# A nanobody against a bacterial DUF2007 domain-containing protein

The target, a bacterial DUF2007 domain-containing protein: MLERDLKELLAVEGSLEAEIIKSKLESFAIPVLLQYEAVGRIFGITMNGLGKVKIMVPESFLEEARKVLAE

The starting nanobody (VHH), 125 residues long: QVQLVESGGGVVQTGDSLMLSCTVSGHLSRIITMGWFRQTPRKQREFVAAISDGRDRIIYGNSVKGRFTVSRDNAKNMVYLRMNSLKPEDTAVYFCAVSKLIRGPDGSLILEKYWGQGTQVTVSS

Here is the predicted structure of the unmutated complex.
């Protein structure tokens, strides 16, 4: 599923929100990769939700992913 | 867009129970999570509990796990926090919070968080 044309769909603060969005997209057969920013991986920052999580999808799925989330 | 109104705060004693309520109104589409945070004057706002829109995921902060319960009433658009075995350390202003997807100025999707004005909980020794 690791394609070279992964694009950022959106970035969110909060790993719970990122996982929920990922699960929703995957239920529509859209592949998703969560990308945690390296600076935000420090224990306290990640635990407090201060670091951003990038929600990445293949470019070919961007429009479909936006439609699913905008329903 | 989204209005959040907390109620149920007050002054109680160590060991007491208390239930907070939050009425959620306005544009409720695309909500991802609802939950609770708390704030004391000397600390950053602390995560307390959250529940997903589908109610299939619930997460608690470590300091409240086993004592607090978050729940929702979908018919009434309310979220609750039941607080048992209260300690003086639980004294704080409690904020209801909602995360939802919105369109940004350029038409992109943004996850936005909405906050209530807070309700004071004071736990005396």
């Amino acid at each position: 599923m690791l394609e070279r044309d992964l694009k950022e769909l959106l970035a969110v603060e909060g790993s719970l929100e990122a996982e929920i969005i990922k699960s929703k997209l995957e239920s529509f057969a859209i592949p998703v990769l969560l990308q945690y920013e390296a600076v935000g991986r420090i224990f306290g920052i990640t635990m407090n939700g201060l670091g951003k999580v990038k929600i990445m999808v293949p470019e070919s799925f961007l429009e479909e992913a936006r439609k699913v989330l905008a329903e | 867009q989204v209005q959040l109104v907390e109620s149920g705060g007050g002054v109680v004693q160590t060991g007491d129970s208390l239930m907070l309520s939050c009425t959620v109104s306005g544009h409720l589409s695309r909500i991802i999570t609802m939950g609770w945070f708390r704030q004391t004057p000397r600390k950053q706002r602390e995560f307390v509990a959250a529940i997903s829109d589908g109610r299939d995921r619930i997460i608690y902060g470590n300091s409240v796990k086993g004592r607090f319960t978050v729940s929702r009433d979908n018919a009434k658009n309310m979220v609750y926090l039941r607080m048992n075995s209260l300690k003086p350390e639980d004294t704080a202003v409690y904020f209801c919070a909602v995360s939802k997807l919105i369109r940004g100025p350029d038409g992109s999707l943004i996850l936005e968080k909405y906050w209530g004005q807070g309700t004071q909980v004071t736990v005396s020794s």

The site centred on a target helix carrying L16, E17 and I20, with V12 on a neighbouring strand and R66, L69 and A70 on the C-terminal helix. The nanobody's CDR1 and CDR2 faced the first helix, CDR1 also reached A70, and CDR3 spanned both helices. Numbering is sequential along each chain rather than by an antibody scheme.

Nothing was tested in the laboratory: all structures and effects on binding are computed predictions. Each step introduced nanobody mutations into the baseline, the best design up to that point, and was compared with it.

## The two helices and the acidic residue E17

Step 1, S52G+L109I, gave a predicted gain in affinity. In CDR3, I109 kept the leucine's contacts with target R66 and L69 and added A70, so its branching may have suited this helix. In CDR2, glycine gave up the serine's packing against target I20 and only grazed L16 and I20. The pose shifted, and binder R30 reached target E71. Neither mutation could be credited alone, and both entered the baseline.

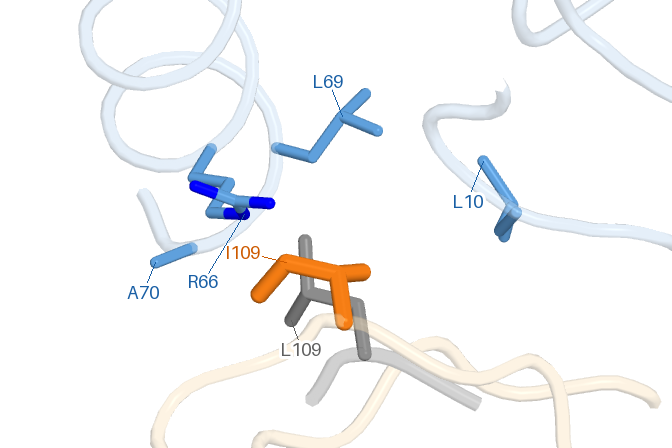
L109I beside target R66, L69 and A70, with the old side chain in gray, the new one in orange and target residues in blue. Each close-up shows one of several predicted models, with close polar atoms joined by dashes; the discussion ignores those that don't recur across predictions.

With L111E+K113R in step 2, predicted affinity fell sharply. In the baseline's CDR3, L111 had rested against target V12 and E17, while K113 formed a salt bridge with E17. The variant could not be placed reliably on the target. Arginine preserved the positive charge, making the new glutamate the likelier difficulty in this background.

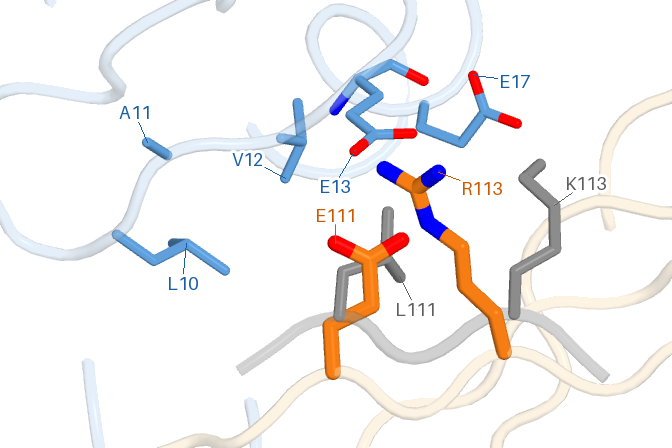
L111E+K113R superimposed on the baseline pose, near target V12, E13 and E17.

In step 3, T33Y+R57K made the modelled interaction much weaker. Y33 in CDR1 retained the threonine's packing on target L16 and E17 and its hydrogen bond to E17, and also touched I20. In CDR2, R57 had lain against target L16 and E19, forming a salt bridge with the latter, whereas K57 met only S23. The nanobody shifted, gaining some hydrophobic contacts but losing those of its I32 and S99 with target E17. The bulky ring or the shorter basic side chain may have displaced it.

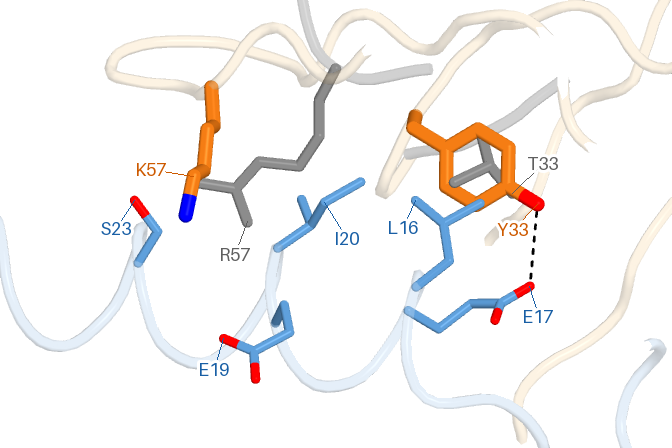
T33Y+R57K with target L16, E17, E19, I20 and S23.

Step 4 tested L111E alone and produced a large predicted loss. No dependable pose remained, so this mutation was sufficient to account for step 2. Replacing a hydrophobic neighbour of target V12 with a carboxylate near E17 was plausibly more than this particular baseline could accommodate.

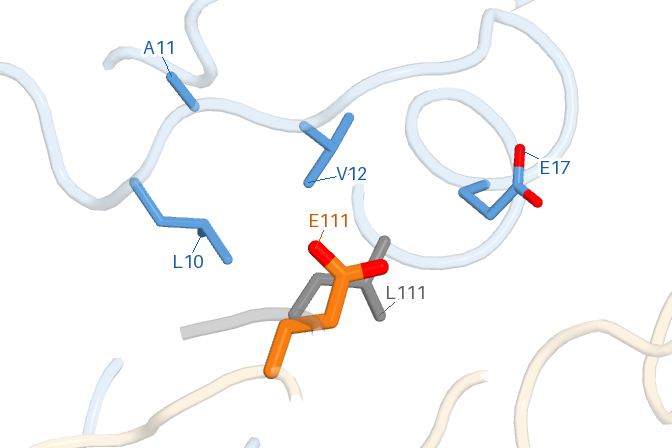
L111E overlaid on the baseline pose, beside target V12 and E17.

The step 5 variant, I32Y+T33R+R57Y+I59N, was expected to be a far weaker binder. All four original side chains had gripped the same target helix: I32 at E17 and I21, T33 at L16 and E17, R57 at L16 and E19, and I59 at L16. Their replacements yielded no trustworthy complex. Crowding in CDR1 and the loss of hydrophobic cover for target L16 were both possible causes.

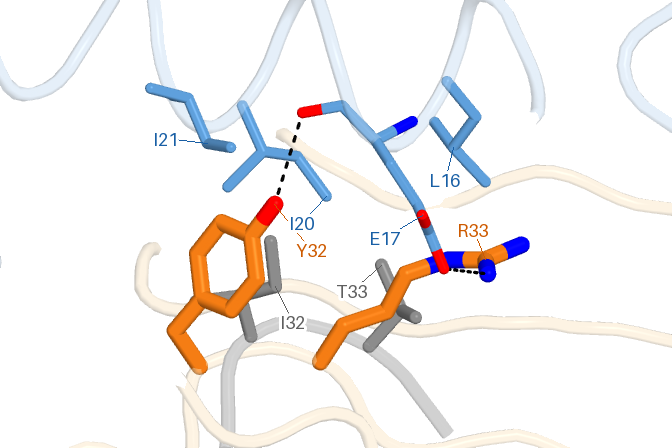
I32Y and T33R against target L16, E17, I20 and I21.

## CDR3 and the margins of the site

Predicted binding was essentially unchanged by D53Y+G107D+I110P+L111M in step 6. M111 packed against target V12 and E17 as leucine had, consistent with one flexible hydrophobic side chain standing in for another. Binder positions 107 and 110 still only brushed target R66 and L10, respectively, and position 53 lost its faint contact with I20. Binder I32 exchanged target I21 for I20. The baseline was retained.

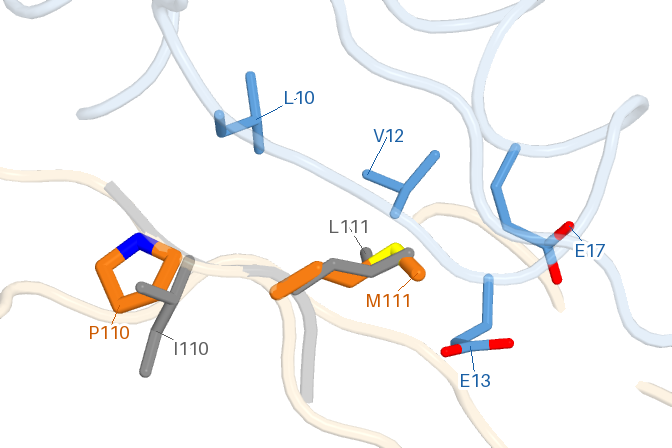
L111M and I110P near target L10, V12, E13 and E17.

Step 7, R30G+R103A+G104L+L111D, greatly reduced predicted binding. Binder R30 had donated a hydrogen bond to the backbone of target A70 and packed against A70 and E71, which a glycine has no side chain to do. Aspartate also replaced the leucine next to target V12 and E17, whereas positions 103 and 104 had contributed little direct contact. Without a reliable pose, the loss could not be apportioned.

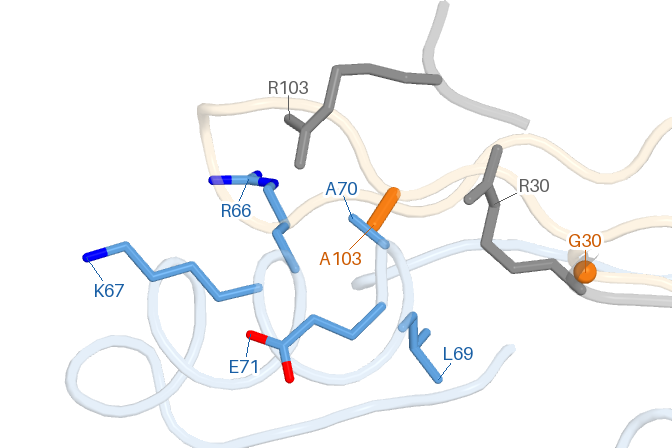
R30G and R103A superimposed on the baseline pose, near target R66, A70 and E71.

For S99Y+R103K in step 8, the modelled interaction stayed about as strong as before. Y99 kept the serine's hydrogen bond to target E17 and added packing on E17 and I20, while K103 lost the arginine's slight contact with R66 and A70. As the pose moved, binder framework residues F37 and F47 met target L16, but I32 and T33 lost contacts with that helix. The gains and losses apparently cancelled, and neither mutation was kept.

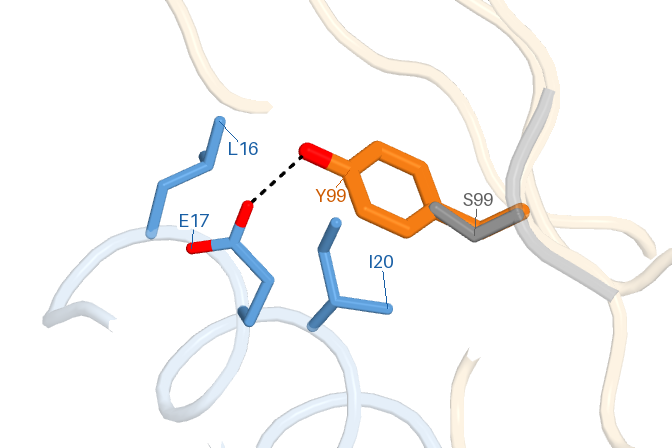
S99Y with target L16, E17 and I20, the old binder overlaid on the new pose.

Step 9, S108V+I110D, lowered predicted affinity. V108 lost the serine's marginal contact with target R66, D110 remained at the fringe of L10, and the pose shifted. These small contact changes did not explain the loss, although an altered CDR3 conformation might have.

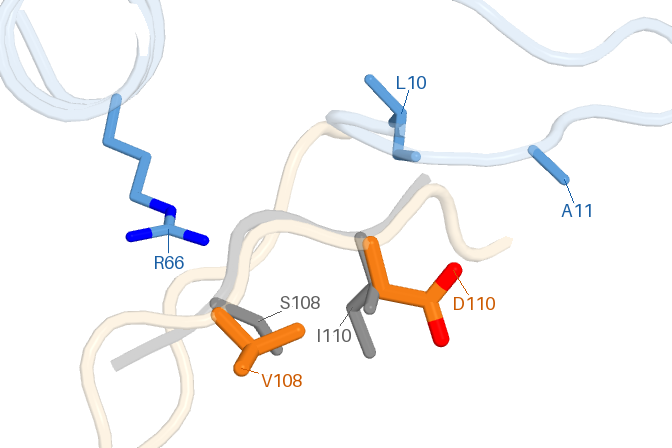
S108V+I110D near target L10, A11 and R66.

## The surface from V12 to I21 and its neighbour A70

In step 10, R103V+K113R raised predicted affinity. V103 packed against target A70, which the arginine had scarcely reached, and a compact hydrophobic residue beside target R66 may also have avoided repulsion. R113 preserved the salt bridge with target E17 and added a hydrogen bond to the backbone of E13, as a guanidinium group with several donors can. Binder S99 gained packing on target E17, while R57 lost its salt bridge with E19. The pair was carried forward, with the credit undivided.

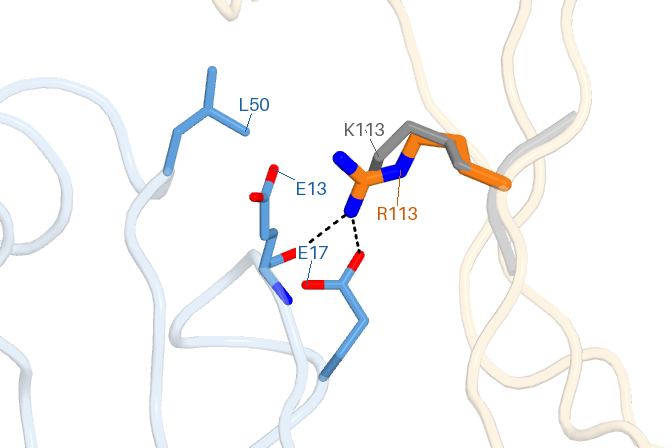
K113R with target E13, E17 and L50.

Predicted binding improved again with I32L in step 11. Leucine contacted target E17 and I21, just as isoleucine had. The gain belonged to this mutation alone, but the contacts did not reveal its cause; moving the branch point away from the backbone may have eased the fit. L32 joined the baseline.

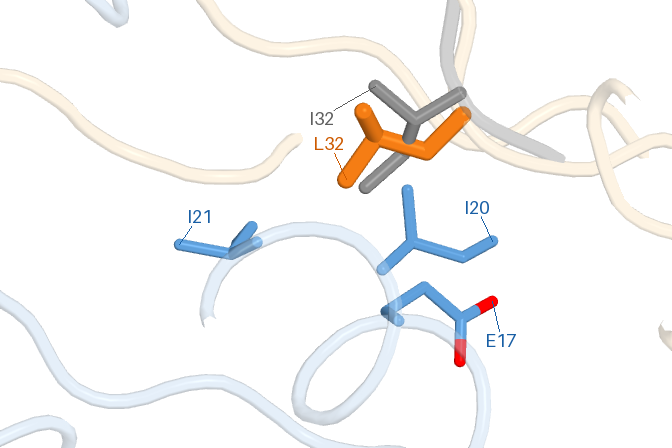
I32L beside target E17, I20 and I21.

Step 12 combined G52S+R55G+L111E+E112K and was expected to give a stronger binder. The restored S52 again packed against target I20. E111 kept the contact with target V12 and formed a hydrogen bond to the backbone of E13, despite lying near the like-charged E17. Positions 55 and 112 had no lasting target contact before or after. Binder R57 lost its contacts with target I20 and S23, and S99 its hydrogen bond to E17.

The glutamate associated with large predicted losses in steps 2 and 4 was therefore acceptable in a different setting. R113 could not have been the whole explanation, since step 2 also contained it. E112K may have helped by replacing a neighbouring negative charge with a positive one, but no variant isolated that effect. All four mutations entered the baseline.

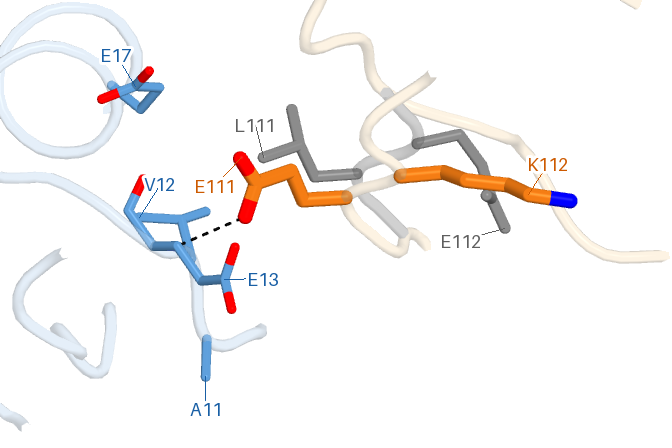
L111E and E112K near target A11, V12, E13 and E17.

## Loop positions around the contact surface

D53W, in step 13, left predicted affinity about level. Neither aspartate nor tryptophan engaged the target persistently, so the large ring added no useful surface and was not adopted.

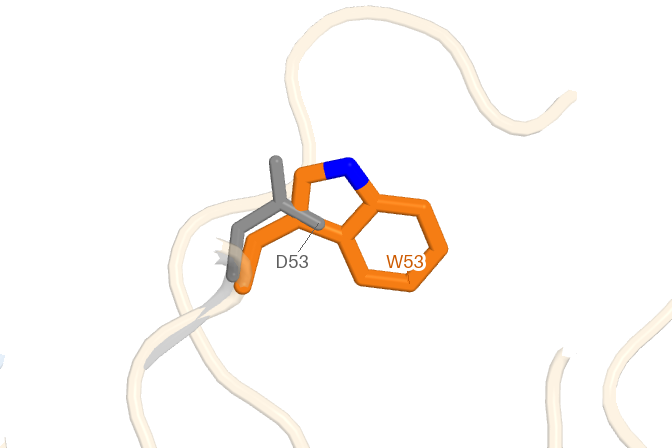
D53W, with no target residue close enough to be drawn.

A large predicted loss followed S29L+M34L in step 14. Neither CDR1 residue had been in sustained contact with the target, yet the variant had no reliable pose. An indirect effect was plausible, because position 34 usually points into a nanobody's core and could help position L32 and T33.

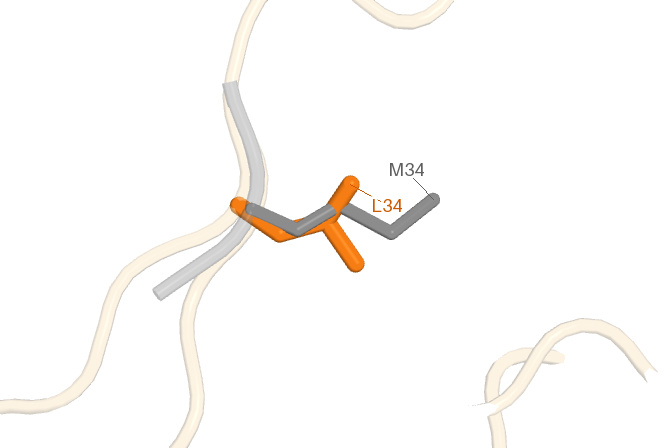
M34L overlaid on the baseline pose, with no target residue near enough to be drawn.

Step 15, D53W+I110V, made no appreciable difference to predicted binding. W53 again stayed clear of the target, and V110 skimmed target L10 as isoleucine had. The baseline stood.

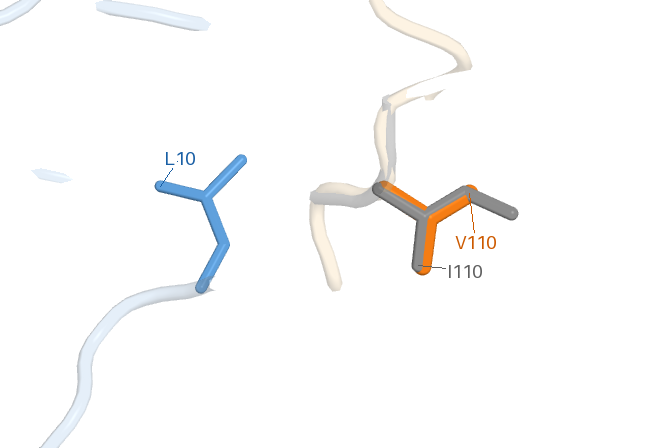
I110V beside target L10.

The modelled interaction was likewise about the same with I102V+I110V in step 16. Position 102 remained off the interface and position 110 at its edge. New contacts from binder R30, F47 and L101 to target E71, G49 and I21, respectively, brought no clear advantage, and the mutations were set aside.

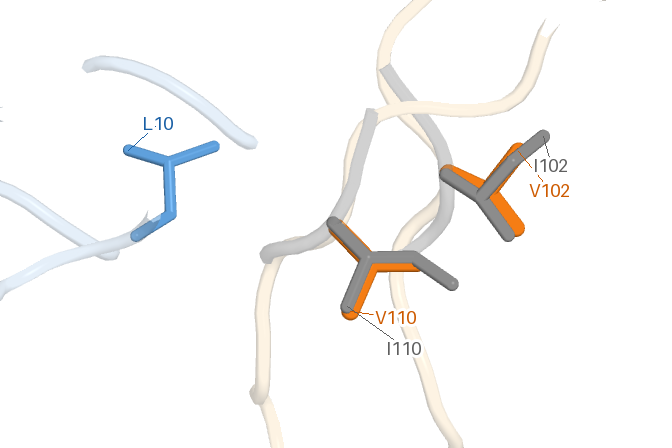
I102V+I110V near target L10.

In step 17, S52N+R57A+L101F+I109L weakened the modelled interaction severely. The original residues had all touched the target: S52 at I20, R57 at L16, L101 at L69, and I109 at R66, L69 and A70. No credible pose was found. L109 had been accommodated in the starting design, so suspicion fell more on the truncation at 57 or the added bulk at 52 and 101.

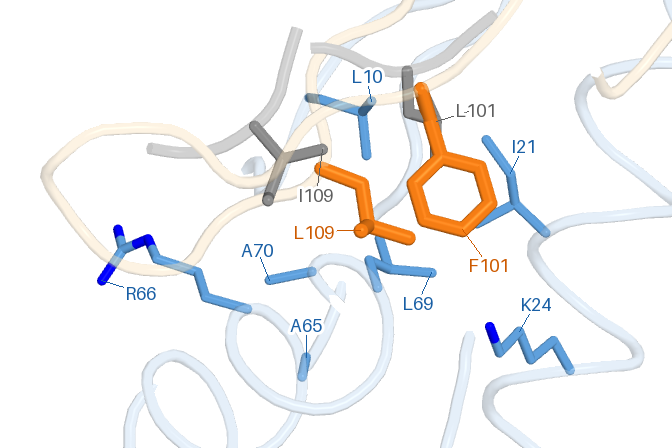
L101F and I109L superimposed on the baseline pose, near target I21, R66, L69 and A70.

## The interface as a whole

The best design came from step 12 and carried I32L+R55G+R103V+L109I+L111E+E112K+K113R relative to the start. It had a confidently modelled interface and was expected to be a much stronger binder than the starting nanobody.

Its sequence: QVQLVESGGGVVQTGDSLMLSCTVSGHLSRILTMGWFRQTPRKQREFVAAISDGGDRIIYGNSVKGRFTVSRDNAKNMVYLRMNSLKPEDTAVYFCAVSKLIVGPDGSIIEKRYWGQGTQVTVSS

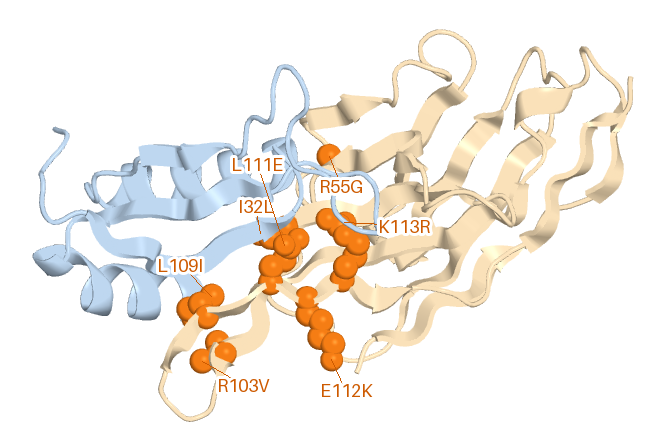
The final complex, with the target in pale blue, the binder in pale orange and side chains that differ from the start as orange spheres.

The predictions favored a binder that covered both target helices with modestly sized side chains. On the first, binder L32 met target E17 and I21, S52 met I20, and T33, R57 and I59 enclosed L16. On the C-terminal helix, aliphatic L101, V103 and I109 covered target R66, L69 and A70. The aromatic framework residues F37, F47 and W115, never mutated, rested on the target loop at N48 and L50.

The favored polar contacts converged on target E17, with a hydrogen bond from binder T33 and a salt bridge from a basic residue at 113. Arginine there also reached the backbone of target E13, while binder R30 bonded to that of A70. Position 111 needed a side chain able to lie against target V12: leucine or methionine served in the earlier baseline, and glutamate only alongside other mutations.

The predictions argued against adding an acid at 111 in isolation, against combining bulkier residues at 32 or 33 with replacement of R57, and against changing 29 and 34 together. They gave no reason to enlarge position 53 or trim 102 and 110. Most of these preferences came from combined mutations, and only I32L produced a predicted gain on its own.